Q: The target is a bacterial methylated-DNA--protein-cysteine methyltransferase, with this sequence: MIFRTQFSTVLGEMSAAATEQGVCFLEFTEDNRREDTLQLVSSRLKMAVTDGNHPQLALLESQLQDYFAGKRMIFTVPLVLPGTPFQQKVWDALLSVPFGSTVTYSMLAVSLSSPRAVRAVGRANGMNPVSVLVPCHRVTGKNGELTGYAGGTDRKAWLLAHEKQVKGASA

The starting design is a 66-residue minibinder: SIEELAQELKRMIFLLKILKNYAKALRDKDDDDDNDKEIKKITKKIEKLKEKLHDVYERYEKAKKQ

Co-folded model of the target and the binder:
Amino acid sequence: MIFRTQFSTVLGEMSAAATEQGVCFLEFTEDNRREDTLQLVSSRLKMAVTDGNHPQLALLESQLQDYFAGKRMIFTVPLVLPGTPFQQKVWDALLSVPFGSTVTYSMLAVSLSSPRAVRAVGRANGMNPVSVLVPCHRVTGKNGELTGYAGGTDRKAWLLAHEKQVKGASA
Amino acid sequence: SIEELAQELKRMIFLLKILKNYAKALRDKDDDDDNDKEIKKITKKIEKLKEKLHDVYERYEKAKKQ
């Protein structure tokens, strides 16, 4: 079973889902561009979705509140990220981009030994099923362009500014 | 906090690898002025990251001794 709940953040309402093995879905509820993402996750895991809380979702909510309050830079809640092998490579690389840092799409493509796959990296980045925790907001264009974020460029800018402010204050 | 410092170190080392690999790719591609400017920017980022990495490493080692 995939358990689904909603909770509030400073950037709006989020919808989240988890299995016994970990969080598999997190997106902003008002963003209807990716409403099919949870159905794709359900299909890939071959697991039905039900409404309800779960210990993994309670942990997720607690860690997100700490992140938005500037008290947490690293998430420890387990993740389950169903996707193509290429998508999983991109998302795994994203998980290693530090809080308060960014890389470009080209840098990421080179790091994956796929230097000509910049557009495919961008598409995989945008198809990230677990926003914030898989830090697709930490990938920018060559000159810092904020395109390619499923939650919208305003939210991406906010997350980047938040992380820089928190990192600078803790230094 | 020891575990958080260790995770920060791991991610900073990964980012350093990304930046170094990209700078190498630019140097191998061709020799124009736009690449030279970008390589200089990345080299500055690498040096700043090395300084931060050293600081985090010292904090990590101090935390281990407690």
């Amino acid at each position: 079973m995939i358990f689904r709940t909603q909770f509030s953040t400073v950037l709006g309402e989020m919808s989240a889902a988890a299995t016994e093995q970990g969080v598999c879905f997190l997106e902003f509820t008002e963003d209807n561009r990716r409403e099919d993402t949870l159905q794709l996750v359900s299909s890939r895991l071959k697991m039905a979705v039900t409404d309800g809380n779960h210990p993994q979702l309670a942990l997720l909510e607690s860690q997100l509140q700490d992140y938005f309050a500037g008290k947490r830079m690293i998430f420890t809640v387990p993740l389950v990220l169903p996707g193509t092998p290429f998508q999983q490579k991109v998302w795994d690389a994203l998980l290693s981009v530090p809080f308060g840092s960014t890389v470009t799409y080209s840098m990421l493509a080179v790091s994956l030994s796929s230097p000509r796959a910049v557009r495919a990296v961008g598409r995989a980045n945008g198809m990230n099923p677990v926003s914030v925790l898989v830090p697709c907001h930490r990938v920018t264009g060559k000159n810092g362009e904020l395109t390619g974020y499923a939650g919208g460029t305003d939210r991406k800018a906010w997350l980047l500014a938040h992380e820089k402010q928190v990192k600078g204050a803790s230094a | 906090s020891i575990e958080e410092l260790a995770q920060e170190l791991k991610r900073m080392i990964f980012l350093l690898k990304i930046l170094k690999n990209y700078a190498k790719a630019l140097r191998d591609k061709d020799d124009d002025d736009d690449n030279d400017k970008e390589i200089k920017k990345i080299t500055k980022k690498i040096e700043k990251l090395k300084e931060k990495l050293h600081d985090v490493y010292e904090r990590y080692e101090k935390a281990k001794k407690q």

How does it sit on the target?

A: Every structure and binding effect described here is a computational prediction, not a measurement. The binder lies along the target mainly by its first helix. Its Gln7, Arg11, Phe14 and Leu15 cover a patch formed by target Ile74, Ala93, Ser96 and Pro98. Farther along, its Ile18, Leu19, Tyr22 and Ala25 cover target Val103, Ser106, Met107 and Val110. From the binder's second helix, Ile42 also reaches Met107.

Q: The first step changes binder phenylalanine 14 to arginine and glutamate 38 to proline. Phe14 rests on target Ala93 and Ser96, while Glu38 grazes target Lys142. Does this reduce binding?

A: Yes, predicted binding falls sharply, and no reliable pose emerges. Arginine brings charge to a small, uncharged patch, and proline may disturb the second helix, so either could be responsible. The starting design remains the current lead.

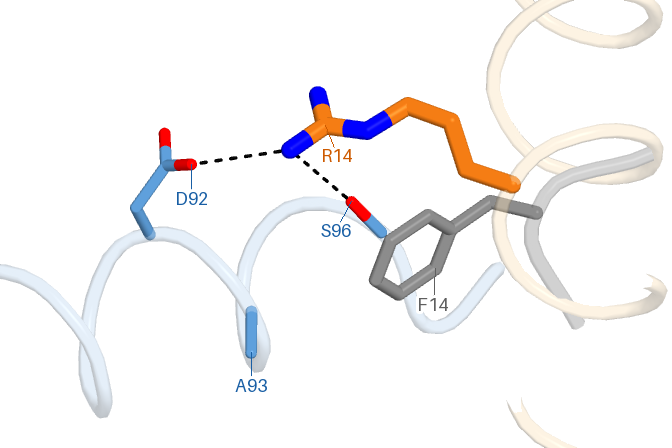
Phenylalanine 14 to arginine is shown near target Asp92, Ala93 and Ser96, with the old side chain gray, the new one orange and target residues blue. The close-ups each come from a single predicted structure, whose polar contacts are dashed; the text follows the consensus of the predictions, so the two can differ.

Q: Next come arginine 11 to glutamine and asparagine 21 to glycine. Arg11 touches target Ile74, Ser96 and Pro98 and hydrogen-bonds to the Leu95 backbone; Asn21 skims target Val110. What is the consequence for binding?

A: Predicted binding is essentially unaltered, so neither edit is kept. Gln11 gives up Ile74 but retains the other contacts, and binder Ile18 gains target Ser111. Removing a positive charge near target Arg138 may offset lost packing or glycine's cost to the helix.

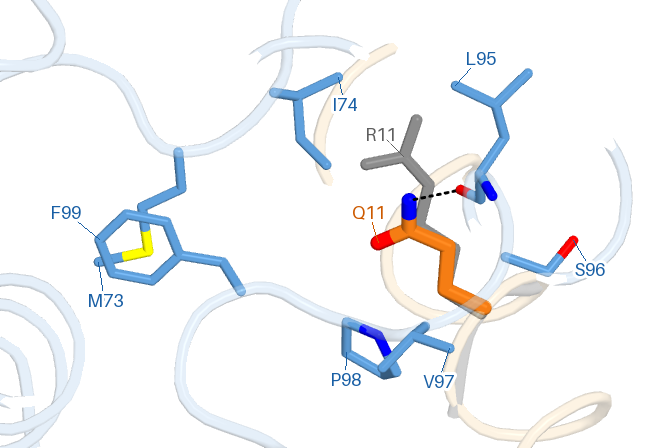
Arginine 11 to glutamine is shown with target Ile74, Leu95, Ser96 and Pro98.

Q: Glu8 brushes target Ile74, and Tyr22 lies against target Ser106, Met107 and Val110. Is changing glutamate 8 to valine and tyrosine 22 to valine deleterious?

A: Yes, severely so in the prediction, which leaves the binder's placement uncertain. Valine cannot span the surface a ring covers, and its branching suits helices poorly at either position.

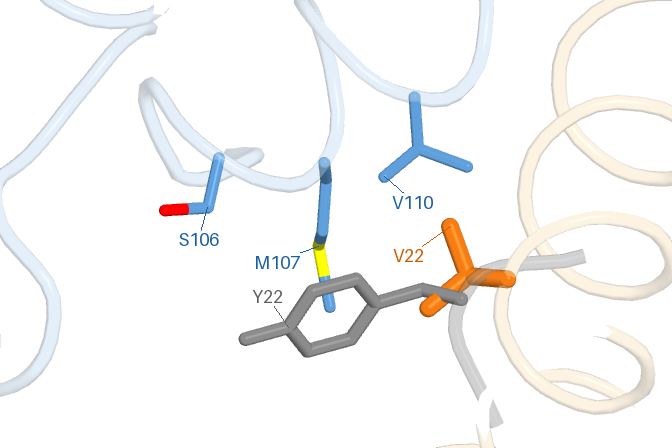
Tyrosine 22 to valine is shown with target Ser106, Met107 and Val110.

Q: Do glutamate 8 to leucine and glutamate 38 to asparagine reduce binding? The old residues only graze target Ile74 and Lys142, respectively.

A: Yes, modelled binding drops steeply, with no dependable pose. Such light contacts do not explain the loss, though removing two negative charges might matter.

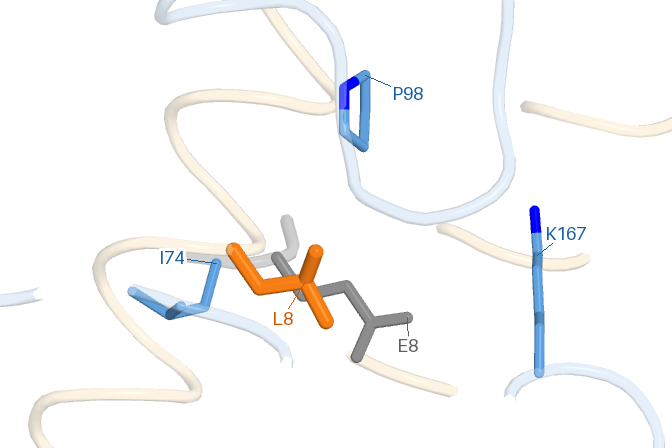
Glutamate 8 to leucine is shown with target Ile74, Pro98 and Lys167.

Q: What follows from arginine 11 to isoleucine with tyrosine 22 to tryptophan? These replace the partner of the target's Leu95 backbone and the ring over its Met107.

A: Greatly reduced binding is predicted, and the binder finds no clear position. Isoleucine's side chain cannot make the hydrogen bond, and tryptophan may be too bulky, but their effects cannot be separated.

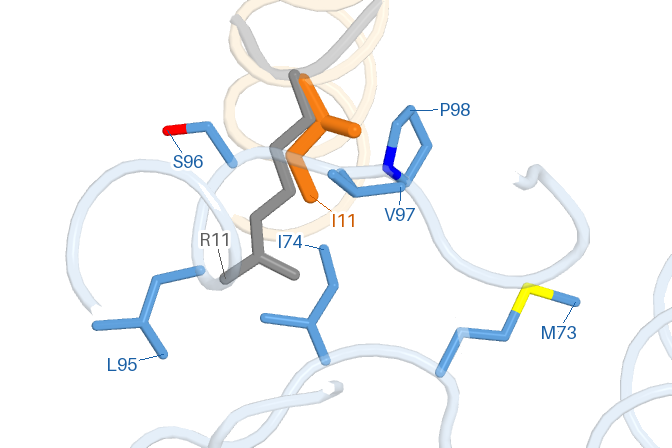
Arginine 11 to isoleucine is overlaid on the earlier pose, near target Ile74, Leu95, Ser96 and Pro98.

Q: Glu4 just reaches target Ile74, as Met12 does target Pro98. Is the pairing of glutamate 4 to asparagine and methionine 12 to leucine harmful?

A: Yes, it is computed to be very harmful, leaving no trustworthy pose. The contacts offer little explanation, although asparagine is a weaker helix former than glutamate.

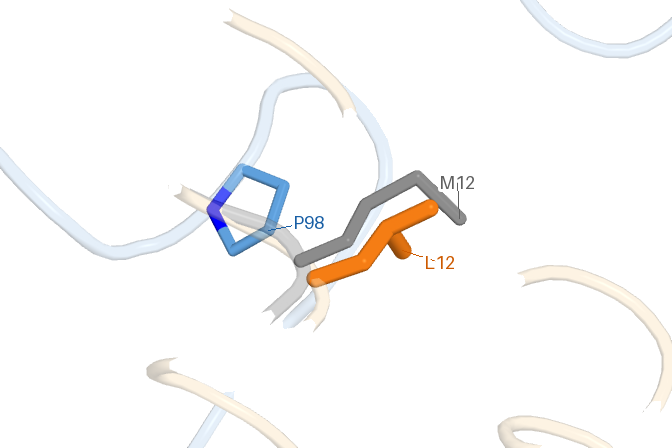
Methionine 12 to leucine is shown beside target Pro98.

Q: Does tyrosine 22 to serine alone reduce binding? It removes the ring from target Ser106, Met107 and Val110.

A: Yes, predicted binding is far weaker, and the pose becomes uncertain. Here the loss belongs to one position. Serine still offers a hydroxyl, which suggests that the site needs the ring's reach and nonpolar surface.

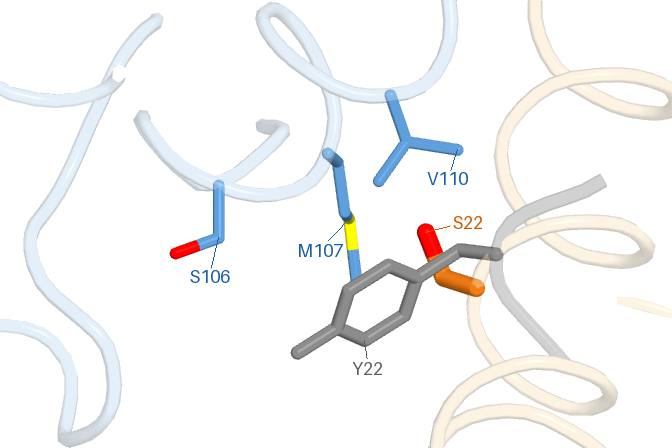
Tyrosine 22 to serine is shown with target Ser106, Met107 and Val110.

Q: Ile18 nestles against target Val103 and Met107, and Glu38 sits at the edge of target Lys142. What do isoleucine 18 to threonine and glutamate 38 to proline do?

A: They plainly reduce predicted binding, with no settled placement. Threonine puts a polar group against a greasy patch, while proline again may strain the second helix.

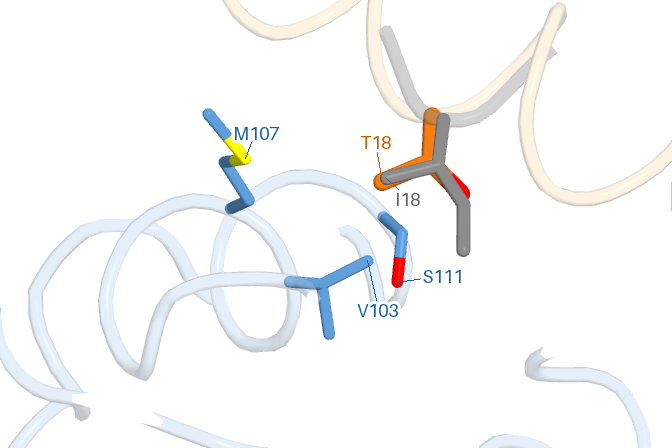
Isoleucine 18 to threonine is shown with target Val103, Met107 and Ser111.

Q: Is asparagine 21 to tryptophan with tyrosine 22 to leucine deleterious? Asn21 skims target Val110, which Tyr22 covers along with Ser106 and Met107.

A: Yes, a large loss is predicted, and no convincing pose remains. Leucine may be a poor substitute for a flat ring, or tryptophan may crowd the edge of the interface.

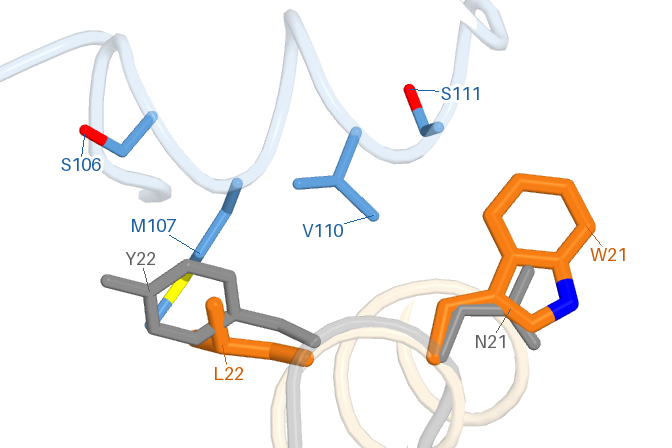
Tyrosine 22 to leucine and asparagine 21 to tryptophan are overlaid on the earlier pose, near target Ser106, Met107, Val110 and Ser111.

Q: Take phenylalanine 14 to leucine, over target Ala93 and Ser96, with glutamate 38 to proline, beside target Lys142. Does binding weaken?

A: Yes, modelled binding weakens greatly, without a reliable pose. Every step containing this proline has lost ground, so the result need not mean that position 14 requires a ring.

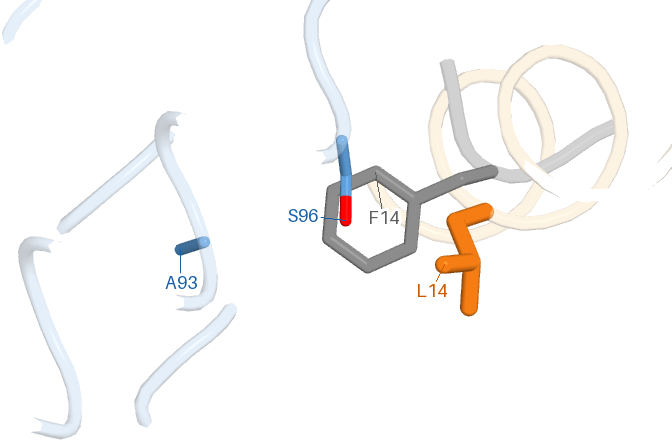
Phenylalanine 14 to leucine is shown with target Ala93 and Ser96.

Q: How would you summarise glutamate 4 to histidine with phenylalanine 14 to tyrosine? Glu4 brushes target Ile74, and Phe14 covers target Ala93 and Ser96.

A: Expected binding is about the same, and the current lead stays. His4 rests more fully on Ile74, and Tyr14 keeps both of phenylalanine's partners, so there seems to be room for its hydroxyl.

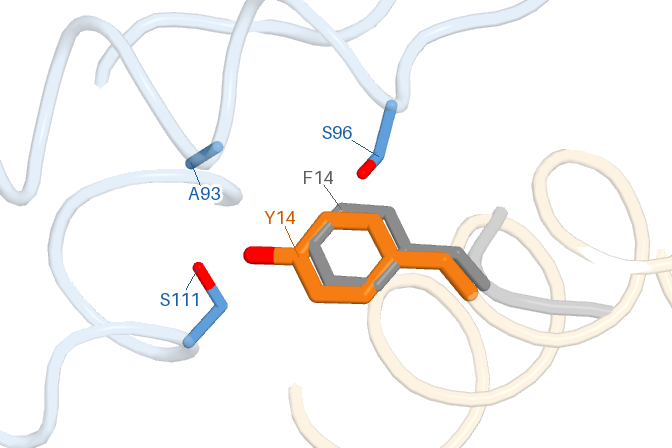
Phenylalanine 14 to tyrosine is shown with target Ala93, Ser96 and Ser111.

Q: Is it detrimental to change glutamate 8 to lysine, at the fringe of target Ile74, and tyrosine 22 to phenylalanine, on target Ser106, Met107 and Val110?

A: Yes, predicted binding is plainly worse. Phe22 retains all three contacts, while Lys8 makes no lasting one. The ring seems enough to preserve the pose, and the cost may come from the missing hydroxyl or the reversed charge.

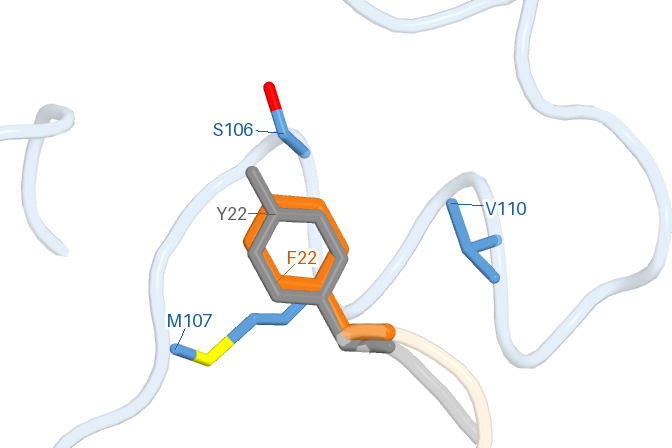
Tyrosine 22 to phenylalanine is shown with target Ser106, Met107 and Val110.

Q: Does tyrosine 22 to methionine, against those same three target residues, reduce binding?

A: Yes, computed binding falls heavily, and the placement is unresolved. As this is a lone edit, hydrophobic character appears insufficient here. A flexible chain probably cannot stand in for tyrosine's broad, rigid face.

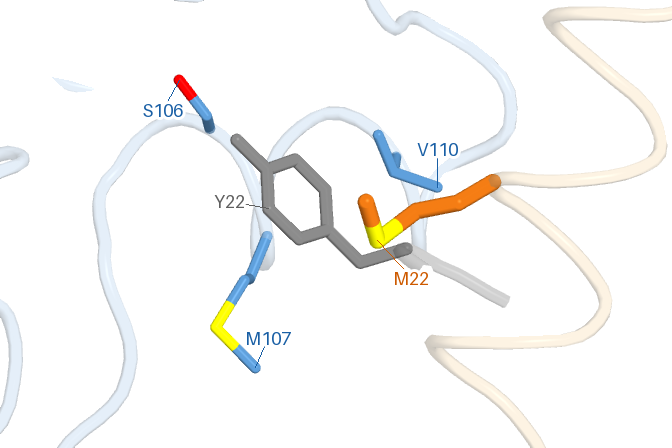
Tyrosine 22 to methionine is shown with target Ser106, Met107 and Val110.

Q: Glu58, on the binder's second helix, has no regular partner on the target. What is the effect of glutamate 58 to arginine?

A: Predicted binding holds, and the edit is not carried forward. Arg58 makes no lasting contact either, so it probably lies too far away for its charge to matter.

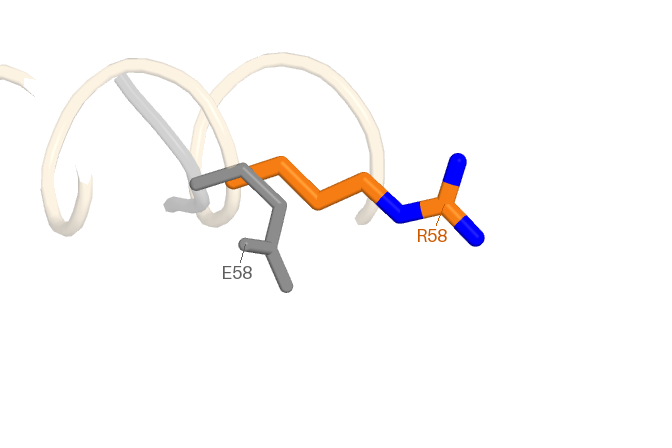
Glutamate 58 to arginine is shown, with no target residue near enough to draw.

Q: Is arginine 11 to glutamine with methionine 12 to tyrosine deleterious? Arg11 bonds to the target's Leu95 backbone amid Ile74, Ser96 and Pro98, and Met12 grazes that proline.

A: No, it is predicted to be advantageous, and this becomes the current lead. Gln11 keeps the backbone bond, Ser96 and Pro98. Tyr12 lies against Pro98 and hydrogen-bonds to target Lys167. Binder Glu4 also settles on Ile74 and forms a salt bridge with target Arg72.

Aromatic rings pair well with proline, and Gln11 brought no gain alongside Gly21, so Tyr12 is a plausible contributor, though no step isolates it.

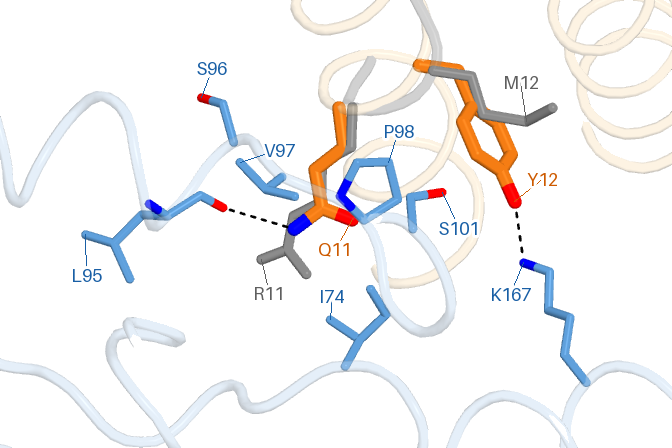
Arginine 11 to glutamine and methionine 12 to tyrosine are shown with target Leu95, Ser96, Pro98 and Lys167.

Q: On that lead, does isoleucine 18 to methionine reduce binding? Ile18 touches target Val103 and Met107.

A: No, it increases predicted binding and joins the current lead. Met18 keeps both contacts and adds target Leu108 and Ser111. Its longer, unbranched chain likely reaches surface that isoleucine cannot, while staying nonpolar.

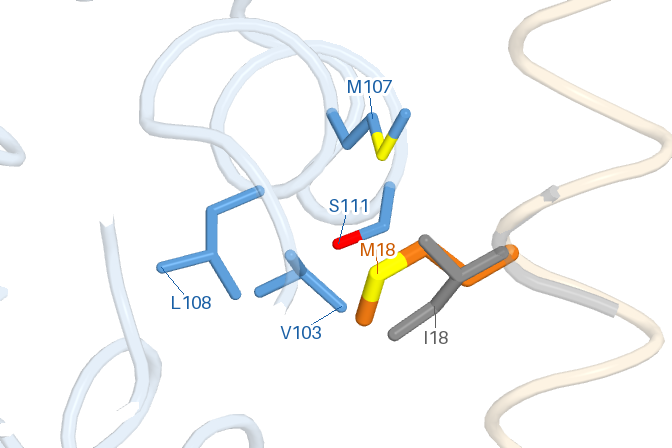
Isoleucine 18 to methionine is shown with target Val103, Met107, Leu108 and Ser111.

Q: What comes of phenylalanine 14 to alanine with leucine 19 to tyrosine? Phe14 rests on target Ala93 and Ser96, and Leu19 on target Met107.

A: Enhanced binding is predicted, and both edits are kept. Tyr19 holds Met107 and adds a hydrogen bond to the target's Thr102 backbone. Ala14 only brushes Ser96. Binder Met18 gains Ala93 while leaving Val103 and Met107, and binder Ile42 also loses Met107. Methionine may be moving into space the ring vacates, but neither edit can be credited alone.

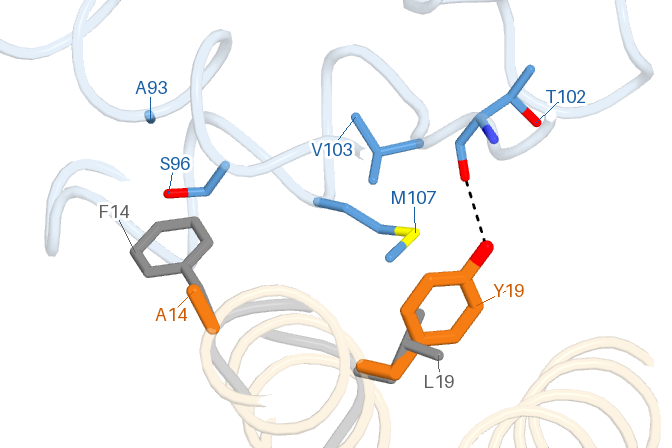
Leucine 19 to tyrosine and phenylalanine 14 to alanine are shown with target Ala93, Ser96, Thr102 and Met107.

Q: Which design comes out best overall?

A: The one carrying Gln11, Tyr12, Ala14, Met18 and Tyr19. It is predicted to bind far better than the start, with a confidently modelled interface. Its sequence is: SIEELAQELKQYIALLKMYKNYAKALRDKDDDDDNDKEIKKITKKIEKLKEKLHDVYERYEKAKKQ

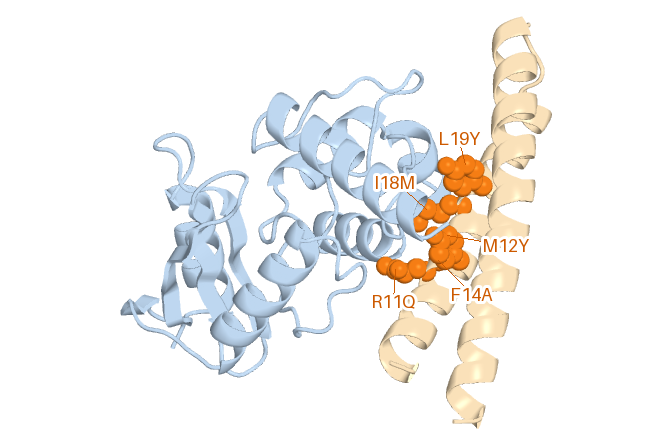
The whole final complex shows the target in pale blue, the binder in pale orange and side chains that differ from the start as orange spheres.

Q: So what does this target want from a binder?

A: The predictions favor a helix that combines nonpolar packing with hydrogen bonds to the target's backbone. The clearest preference is binder Tyr22, over target Ser106, Met107 and Val110. Position 18 suits a long, flexible, nonpolar methionine. Tyrosines at 12 and 19 each supply packing and a hydrogen bond, and glutamine at 11 reaches the target's Leu95 backbone without a charge, though all three arrive in paired edits. Position 14 can be small alongside Met18 and Tyr19.

Around these, binder Leu15 and Ala25 cover target Pro98 and Val110, and binder Gln7 bonds to the target's Phe75 backbone. Binder Glu4 and Glu38 pair with target Arg72 and Lys142, while Glu8 rests on target Ile74.

The predictions argue most firmly against small or nonaromatic residues at 22. More tentatively, since the edits come in pairs, they disfavor a polar residue at 18, a side chain unable to hydrogen-bond at 11, proline in the second helix, and giving up the glutamates at 8 and 38.